# Minibinder design against a Culex phosphotyrosine phosphatase

The target was the low molecular weight phosphotyrosine protein phosphatase of the Culex pipiens complex.

Target sequence: MLVLFVCFANTCRSPMAEAVLNHLQSMKQLNWTVDSAGTSDMNAGRSPNPHTLAVLREHGLGSSHVSRQVRVEDFSNFDYILAMDENNLSYLKRIAPEGCRAKVELLGEYRMDELDKIVVDPYGQGIEAYRRCYNQISLFCQNFIDQKVQKLSEEGDL

Starting minibinder sequence: SPDEDRDFEEFMREERELARQARALRRIEAAGEMTPEDEEEFDRVYFEQPAAMARWHEKLRRRHQ

Computed backbone of the complex, before any changes:
């Protein structure tokens, strides 16, 4: 399956989600493609935020992602495009080609409990804001992958 | 609708200009020439983009009341 995470600048939230889901799918041996992008090109060509990298490292993860803007081709190339917040989602739905293949959703639609489904932009805040993002992202990504694996089992394709 | 398309195009013009300004500040940063005033300007530019988005959403909301 091909999954694209999208936030505003592609340096804080979406590279974090990319690293988490890529780890989860690798542990399950699913051979998925996971990428991330931003609604803006303001940070194009840059590495993830140092706090994002620090939080990933706390969990034994890393990222070599290079920031990029969402392209129209992404709507044909990905099965899921998962937004971090409502601003990201509104932008994506506005630019999505009519009848595009990709399913454009909030990542937080995969919450299970009373967690806030919005992954708030941590930019300009301390590392604790990034840890809160990681907690949300990791739980939502786990629920996303579990739901898709369950669906494959029900179809007999595991 | 033509009105909704015009609103989105206006938002996109604001977004592109703010992104251009942010990239210019990133080039100053890469050159090691960033001042405290430049850092404040980058944060201003960063947070103006959510504000532009909110204005576009408000126009959409009013059109669908």
């Amino acid at each position: 399956m091909l999954v694209l995470f999208v936030c505003f600048a592609n340096t804080c939230r979406s590279p974090m989600a990319e690293a988490v889901l890529n780890h989860l799918q690798s542990m399950k041996q699913l051979n998925w493609t996971v990428d991330s992008a931003g609604t803006s090109d303001m940070n194009a060509g840059r590495s993830p935020n140092p706090h994002t990298l620090a939080v990933l490292r706390e969990h034994g993860l890393g990222s070599s992602h290079v920031s990029r803007q969402v392209r129209v081709e992404d709507f044909s190339n990905f099965d899921y495009i998962l937004a971090m917040d409502e601003n990201n989602l509104s932008y994506l739905k506005r630019i999505a080609p009519e009848g595009c293949r990709a399913k454009v959703e909030l990542l937080g639609e995969y919450r299970m409990d009373e967690l806030d489904k919005i992954v708030v932009d941590p930019y300009g805040q301390g590392i604790e804001a990034y840890r809160r993002c990681y907690n949300q992202i990791s739980l939502f990504c786990q629920n996303f992958i579990d739901q898709k694996v369950q669906k494959l089992s029900e179809e007999g394709d595991l | 609708s033509p009105d909704e398309d015009r609103d989105f195009e206006e938002f996109m013009r604001e977004e592109r200009e703010l992104a251009r300004q942010a990239r210019a500040l990133r080039r100053i940063e890469a050159a090691g020439e960033m001042t405290p005033e430049d850092e404040e300007e980058f944060d201003r530019v960063y947070f103006e983009q959510p504000a532009a988005m909110a204005r576009w959403h408000e126009k959409l909301r009013r059109r669908h009341q």

All structures and binding outcomes described here came from computation, and none was measured in an experiment.

## 1. Y46V/H57Q

Per the model, Y46V/H57Q probably lowered affinity sharply relative to the starting design, the first incumbent. Binder Y46 had rested against target F8, M42, D121 and Y123 and hydrogen-bonded to D121, while binder H57 had bonded to target S90. The variant could not be placed reliably. Valine lacks tyrosine's reach and hydroxyl, a plausible cause, although H57Q may have contributed.

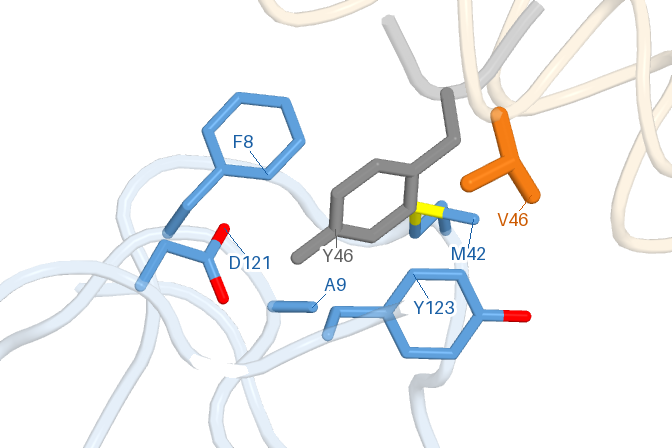
Y46V, with the old side chain in gray, the new one in orange and target F8, M42, D121 and Y123 in blue. Here and below, any dashes link polar atoms that lie close in one sampled model; only those that persist from model to model count as bonds in the text.

## 2. F8R/A22I/R26K

Judged against the incumbent, F8R/A22I/R26K conferred greatly diminished predicted binding. Binder F8 had lain against target R94 and I95, binder A22 against target M42, and binder R26 against target R46, with a hydrogen bond to target N43. No dependable complex emerged. An arginine beside target R94 could be repelled and a branched isoleucine could crowd target M42, but neither effect was isolated.

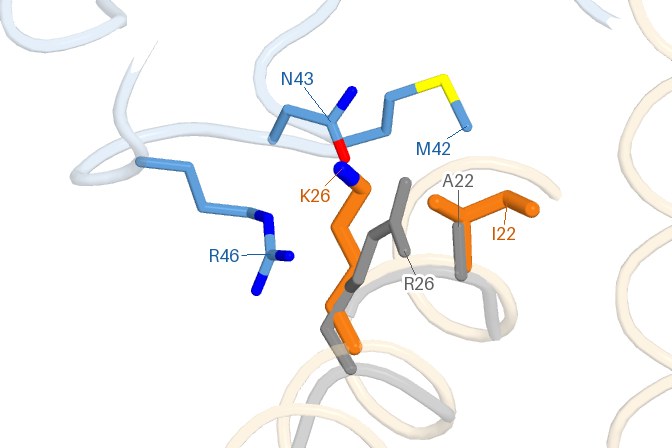
R26K and A22I near target M42, N43 and R46, with the variant superimposed on the incumbent.

## 3. Y46F

The Y46F design was predicted to bind far more weakly than the incumbent. This replacement kept the ring and removed only the hydroxyl, yet the model no longer settled on a binding mode. The hydrogen bond from binder Y46 to target D121 therefore appeared to be an anchor for which ring contacts alone could not compensate.

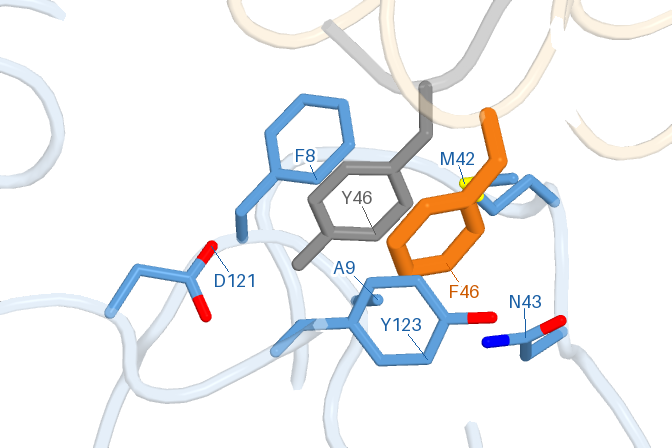
Y46F among target F8, M42, D121 and Y123.

## 4. F8Y/E29R/F42M

According to the model, F8Y/E29R/F42M probably cut affinity substantially. Binder E29 had formed a salt bridge with target R46, binder F42 had touched target M42 and Y123, and binder F8 had met target R94 and I95. The new arrangement was uncertain. Reversing the charge opposite target R46 may have hurt, as may altering either aromatic residue.

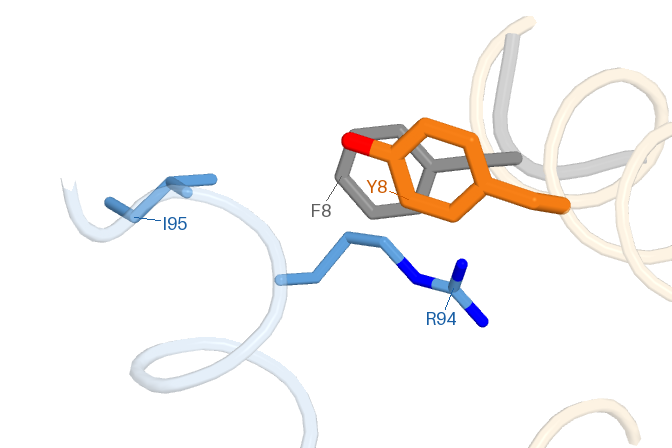
F8Y beside target R94 and I95.

## 5. A19M

Compared with the incumbent, A19M gave diminished computed binding. The small methyl group of binder A19 had sat against target M42. Methionine is also hydrophobic, but its long, flexible chain may have fitted this space poorly. Without a trustworthy structure for the variant, that explanation remained tentative.

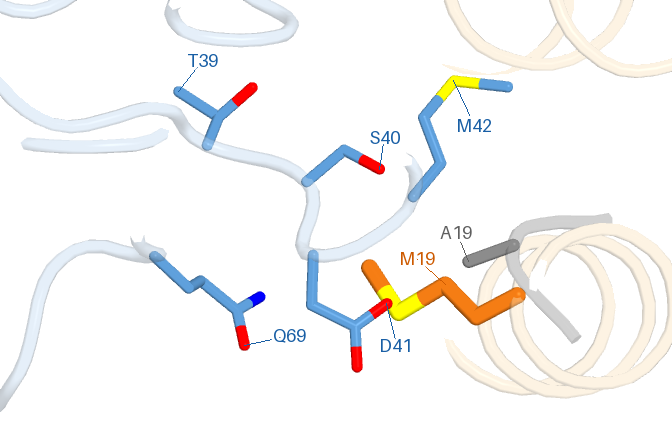
A19M near target S40, D41 and M42.

## 6. D5T/R26I/F47Q

With D5T/R26I/F47Q, the binder was expected to bind more weakly than the incumbent. Binder T5 offered target R94 a hydrogen bond in place of a salt bridge. Binder I26 still touched target R46 but could not bond to target N43, and binder Q47 only grazed target Y123, where phenylalanine had made firm contact. Gains elsewhere, including a bond from binder Q49 to target S40, apparently did not cover these losses.

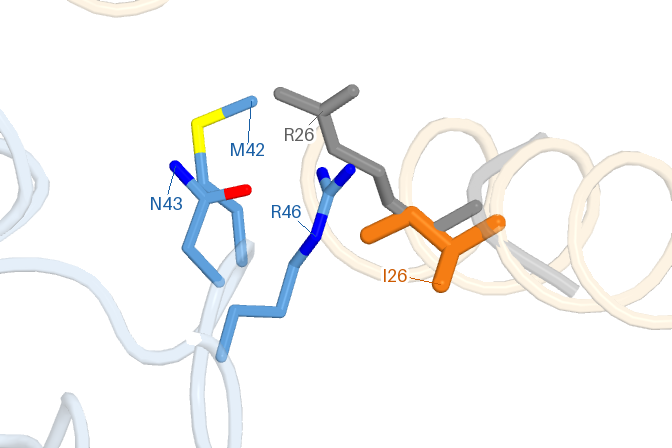
R26I beside target M42, N43 and R46.

## 7. D5S/F8Q/E15G

The model indicated that D5S/F8Q/E15G probably lowered affinity by a wide margin. The replacements removed the charge paired with target R94, the ring lying on target R94 and I95, and the side chain bonded to target S40. Glycine also tends to destabilize helices. The variant had no well-defined position on the target, and any of these changes could have been responsible.

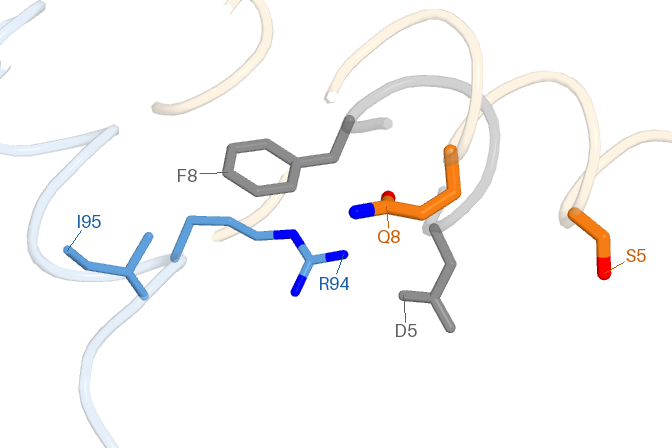
F8Q and D5S near target R94 and I95, with the variant overlaid on the incumbent.

## 8. A19Y/R26K

Set against the incumbent, A19Y/R26K conferred much poorer predicted binding. No reliable complex was obtained. Tyrosine may have been too bulky for the spot where binder A19 met target M42, and lysine may not have reproduced the bond from binder R26 to target N43. The two effects could not be separated.

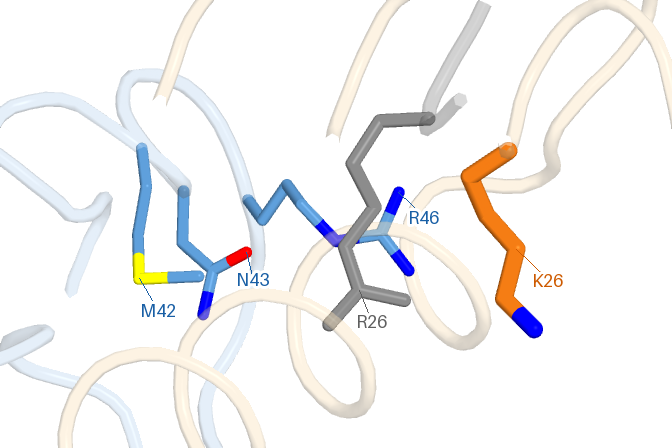
R26K near target M42, N43 and R46, with the variant superimposed on the incumbent.

## 9. Y46W

The Y46W design bound more weakly than the incumbent in the prediction. Its placement was also uncertain. Tryptophan offers a broad aromatic face and a hydrogen-bond donor, but that donor sits differently from the tyrosine hydroxyl that had reached target D121. Together with Y46F, this suggested that the site needed tyrosine's particular geometry.

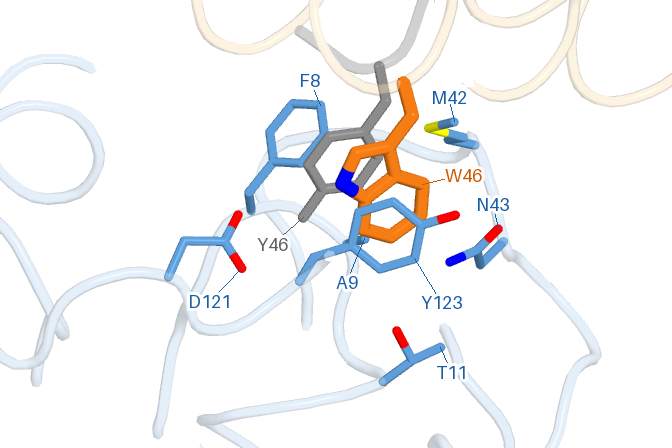
Y46W among target F8, M42, D121 and Y123.

## 10. R26K/E29R/F47I

Per the model, R26K/E29R/F47I probably reduced affinity. Binder K26 bonded to the backbone of target D41 and M42, whereas arginine had bonded to target N43. Binder R29 put a positive charge near target R46 where a salt bridge had been, and binder I47 lost hold of target Y123. The repulsion and lost ring contact plausibly outweighed the new bonds. The starting design remained the incumbent.

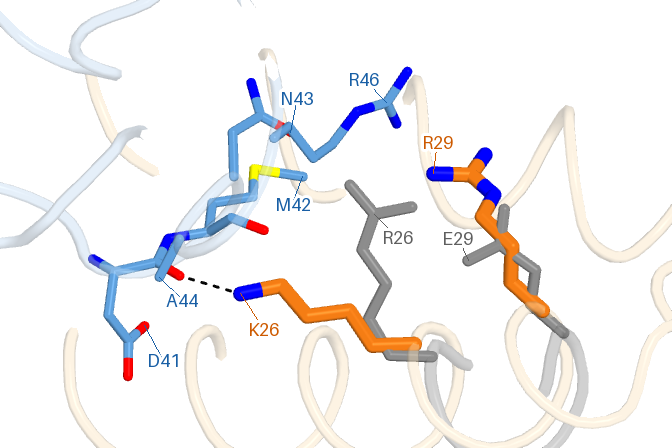
R26K and E29R near target D41, M42, N43 and R46, with the old binder overlaid on the new complex.

## 11. F42Y/Q49M

Judged against the incumbent, F42Y/Q49M conferred improved predicted binding, and both replacements were carried forward. Binder Y42 stayed on target M42, exchanged contact with target Y123 for R46, and hydrogen-bonded to target N43 and R46. Binder M49 kept glutamine's contact with target F8 and also reached target M42. A hydroxyl facing polar groups and a nonpolar chain between hydrophobic residues both seemed suitable, though this design did not separate them.

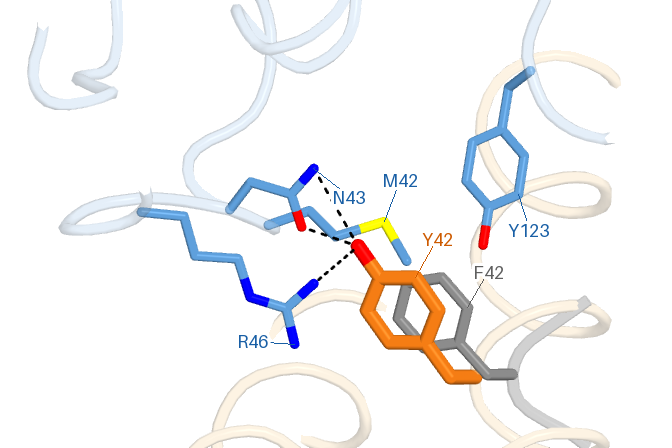
F42Y among target M42, N43, R46 and Y123.

## 12. M53L

The M53L design was computed to bind more weakly than the new incumbent. Binder M53 had spanned target T39, N87 and Y91, whereas leucine reached only N87 and Y91. The shorter, branched side chain probably lost ground by giving up target T39, and the incumbent kept its methionine.

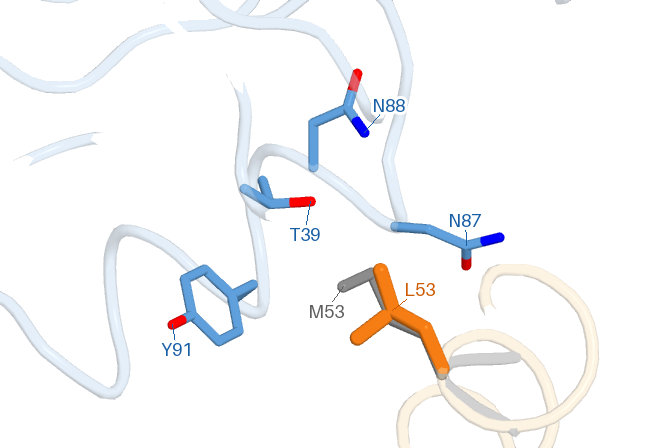
M53L beside target T39, N87 and Y91.

## 13. A19L

According to the model, A19L probably boosted affinity, and it joined the incumbent. Binder A19 had by now been only brushing target D41, while leucine made contact with target M42. Nearby, binder Y42 traded its hydrogen bond to target R46 for one to the backbone of target M42.

Leucine seemed to fill a hydrophobic gap. Methionine had fared worse here, as had tyrosine alongside R26K, but both preceded F42Y/Q49M, so either shape or the changed surroundings could explain the difference.

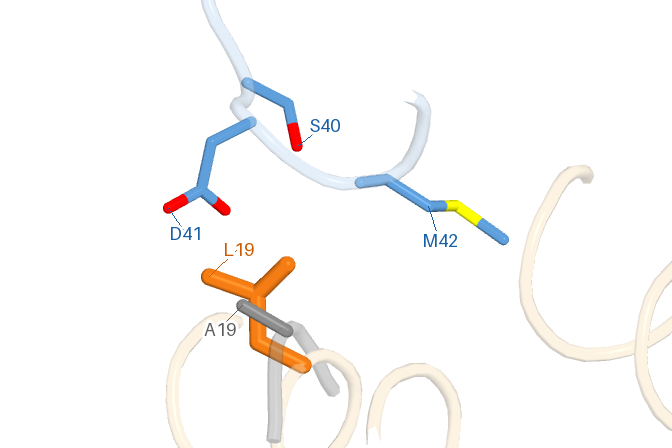
A19L next to target S40, D41 and M42.

## 14. Y42F

Relative to the incumbent, Y42F conferred severely diminished modelled binding. Phenylalanine still touched target M42 but lost the hydrogen bonds to that residue's backbone and to target N43, along with contact with target R46. This reversal isolated the hydroxyl of binder Y42, suggesting that its polar contacts were a major support of the interface. Tyrosine was retained.

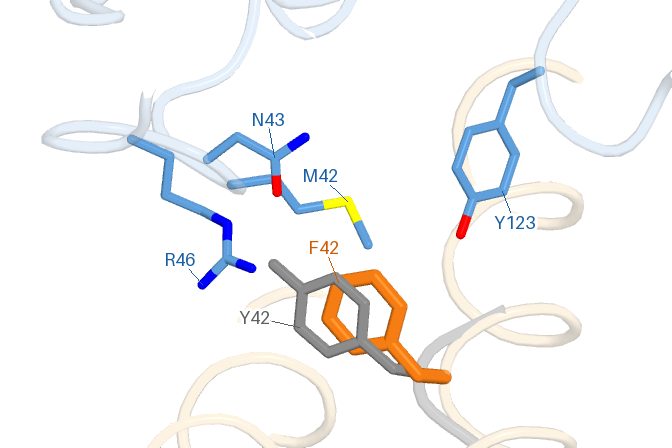
Y42F among target M42, N43, R46 and Y123.

## 15. P50K/M53L/L60Y

With P50K/M53L/L60Y, the binder was predicted to bind more strongly than the incumbent, and it took over that role. Binder K50 kept proline's contact with target F8 and added a salt bridge to target D121. Binder L53 met target F8 as well as N87 and Y91. Binder Y60 lay against target S90 and R94, where leucine had only skimmed S90.

M53L alone had been unfavorable, but the contact with target T39 that it removed then was already absent from this incumbent. Its companions may have offset its cost or changed its fit, and no single replacement could be credited.

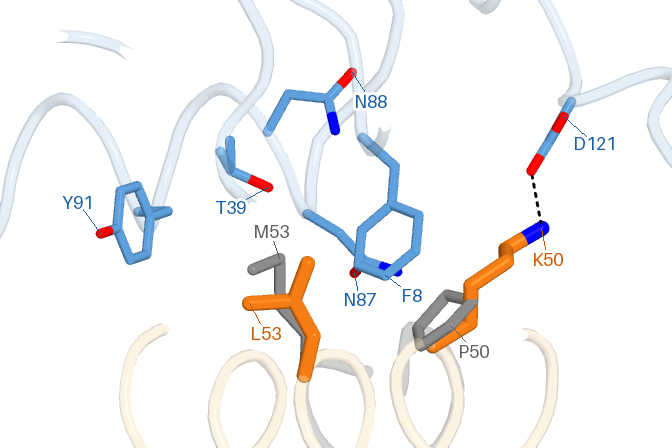
M53L and P50K near target F8, N87, Y91 and D121.

## 16. E17R/E39A/Y60L

Per the model, E17R/E39A/Y60L probably left affinity about the same, so the incumbent stayed. Binder positions 17 and 39 made no lasting target contact before or after. Binder L60 lost tyrosine's contact with target R94 and scarcely reached target S90. Unless the other replacements masked a loss, Y60 contributed little, which pointed indirectly to binder K50, perhaps with L53, as the source of the previous gain.

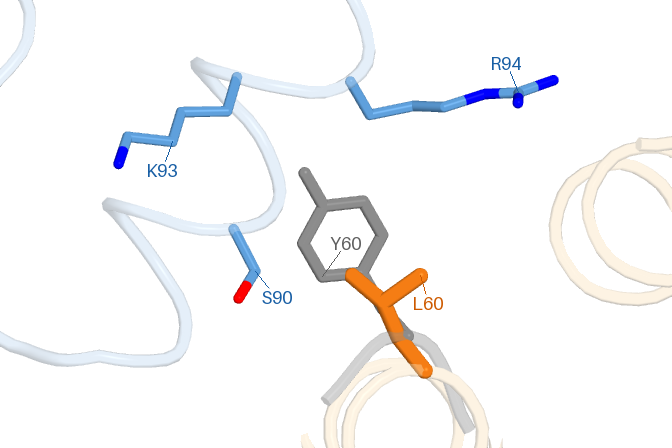
Y60L beside target S90, K93 and R94.

## 17. F8M/E15N

Compared with the incumbent, F8M/E15N gave far weaker predicted binding. Binder F8 had covered target Y91, R94 and I95, while binder E15 had only brushed target T39 and S40. Neither new residue held a contact. The salt bridge from binder D5 to target R94 and the contact of binder F11 with target Y91 also disappeared. Losing the ring seemed the likelier cause, although it was not tested alone.

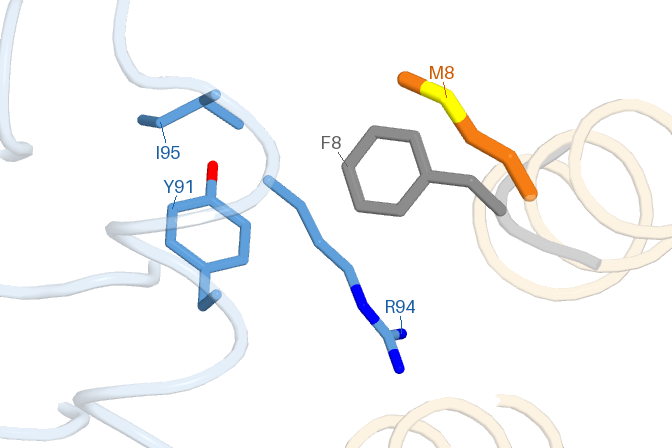
F8M beside target Y91, R94 and I95.

## 18. R26A/D43T/Y46L

The R26A/D43T/Y46L design was expected to bind much more weakly than the incumbent. Binder A26 lost arginine's bonds to the backbone of target M42 and A44, and binder T43 lost aspartate's bond to target Y123. Binder L46 still touched target M42 and Y123 but no longer met target F8 or bonded to target D121. The combined loss of hydrogen bonds probably explained the drop.

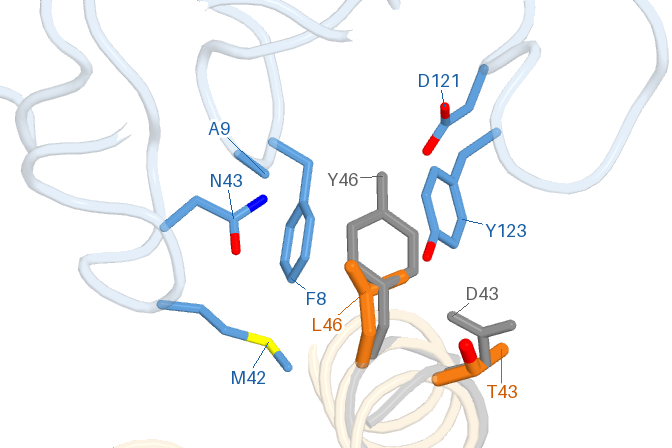
Y46L and D43T among target F8, M42, D121 and Y123.

## The best design

Design 15 was the best overall, with far better predicted binding than the start. It carried A19L/F42Y/Q49M/P50K/M53L/L60Y.

Final sequence: SPDEDRDFEEFMREERELLRQARALRRIEAAGEMTPEDEEEYDRVYFEMKAALARWHEKYRRRHQ

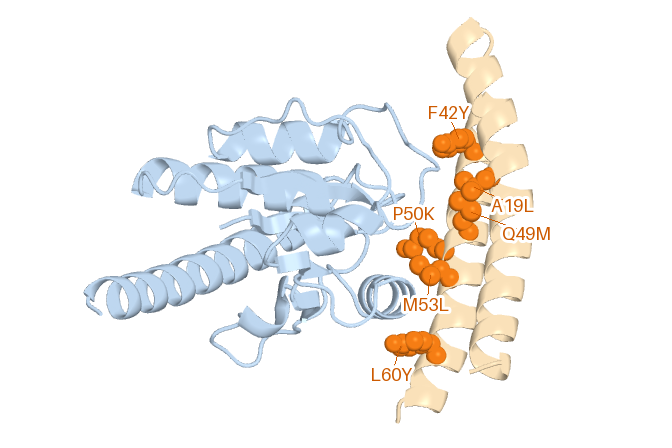
The final complex, with the target in pale blue, the binder in pale orange and side chains that differ from the start as orange spheres.

## What the target wanted from a binder

The predictions most clearly favored tyrosines at binder positions 42 and 46. Both rings lay against target M42, with binder Y42 hydrogen-bonding to target N43 and the M42 backbone, and binder Y46 to target D121. Removing either hydroxyl alone was very costly.

Around these anchors, the predictions favored hydrophobic cover for target M42 and F8, supplied by binder L19 and, on less direct evidence, M49. Designs with several replacements also supported keeping binder F8 against target Y91, R94 and I95, and binder F47 against target Y123. The preferred design paired binder D5 with target R94, binder E29 with target R46 and binder K50 with target D121, while binder R26 bonded to the target backbone.

The changes to avoid, by these predictions, were replacing either anchoring tyrosine, giving up binder F8 or R26, and putting a positive charge at binder position 29, although the cautions on 8, 26 and 29 rested on combined replacements. Binder positions 19 and 53 called for care, since a hydrophobic side chain was not enough there and its fit appeared to depend on shape and neighbors.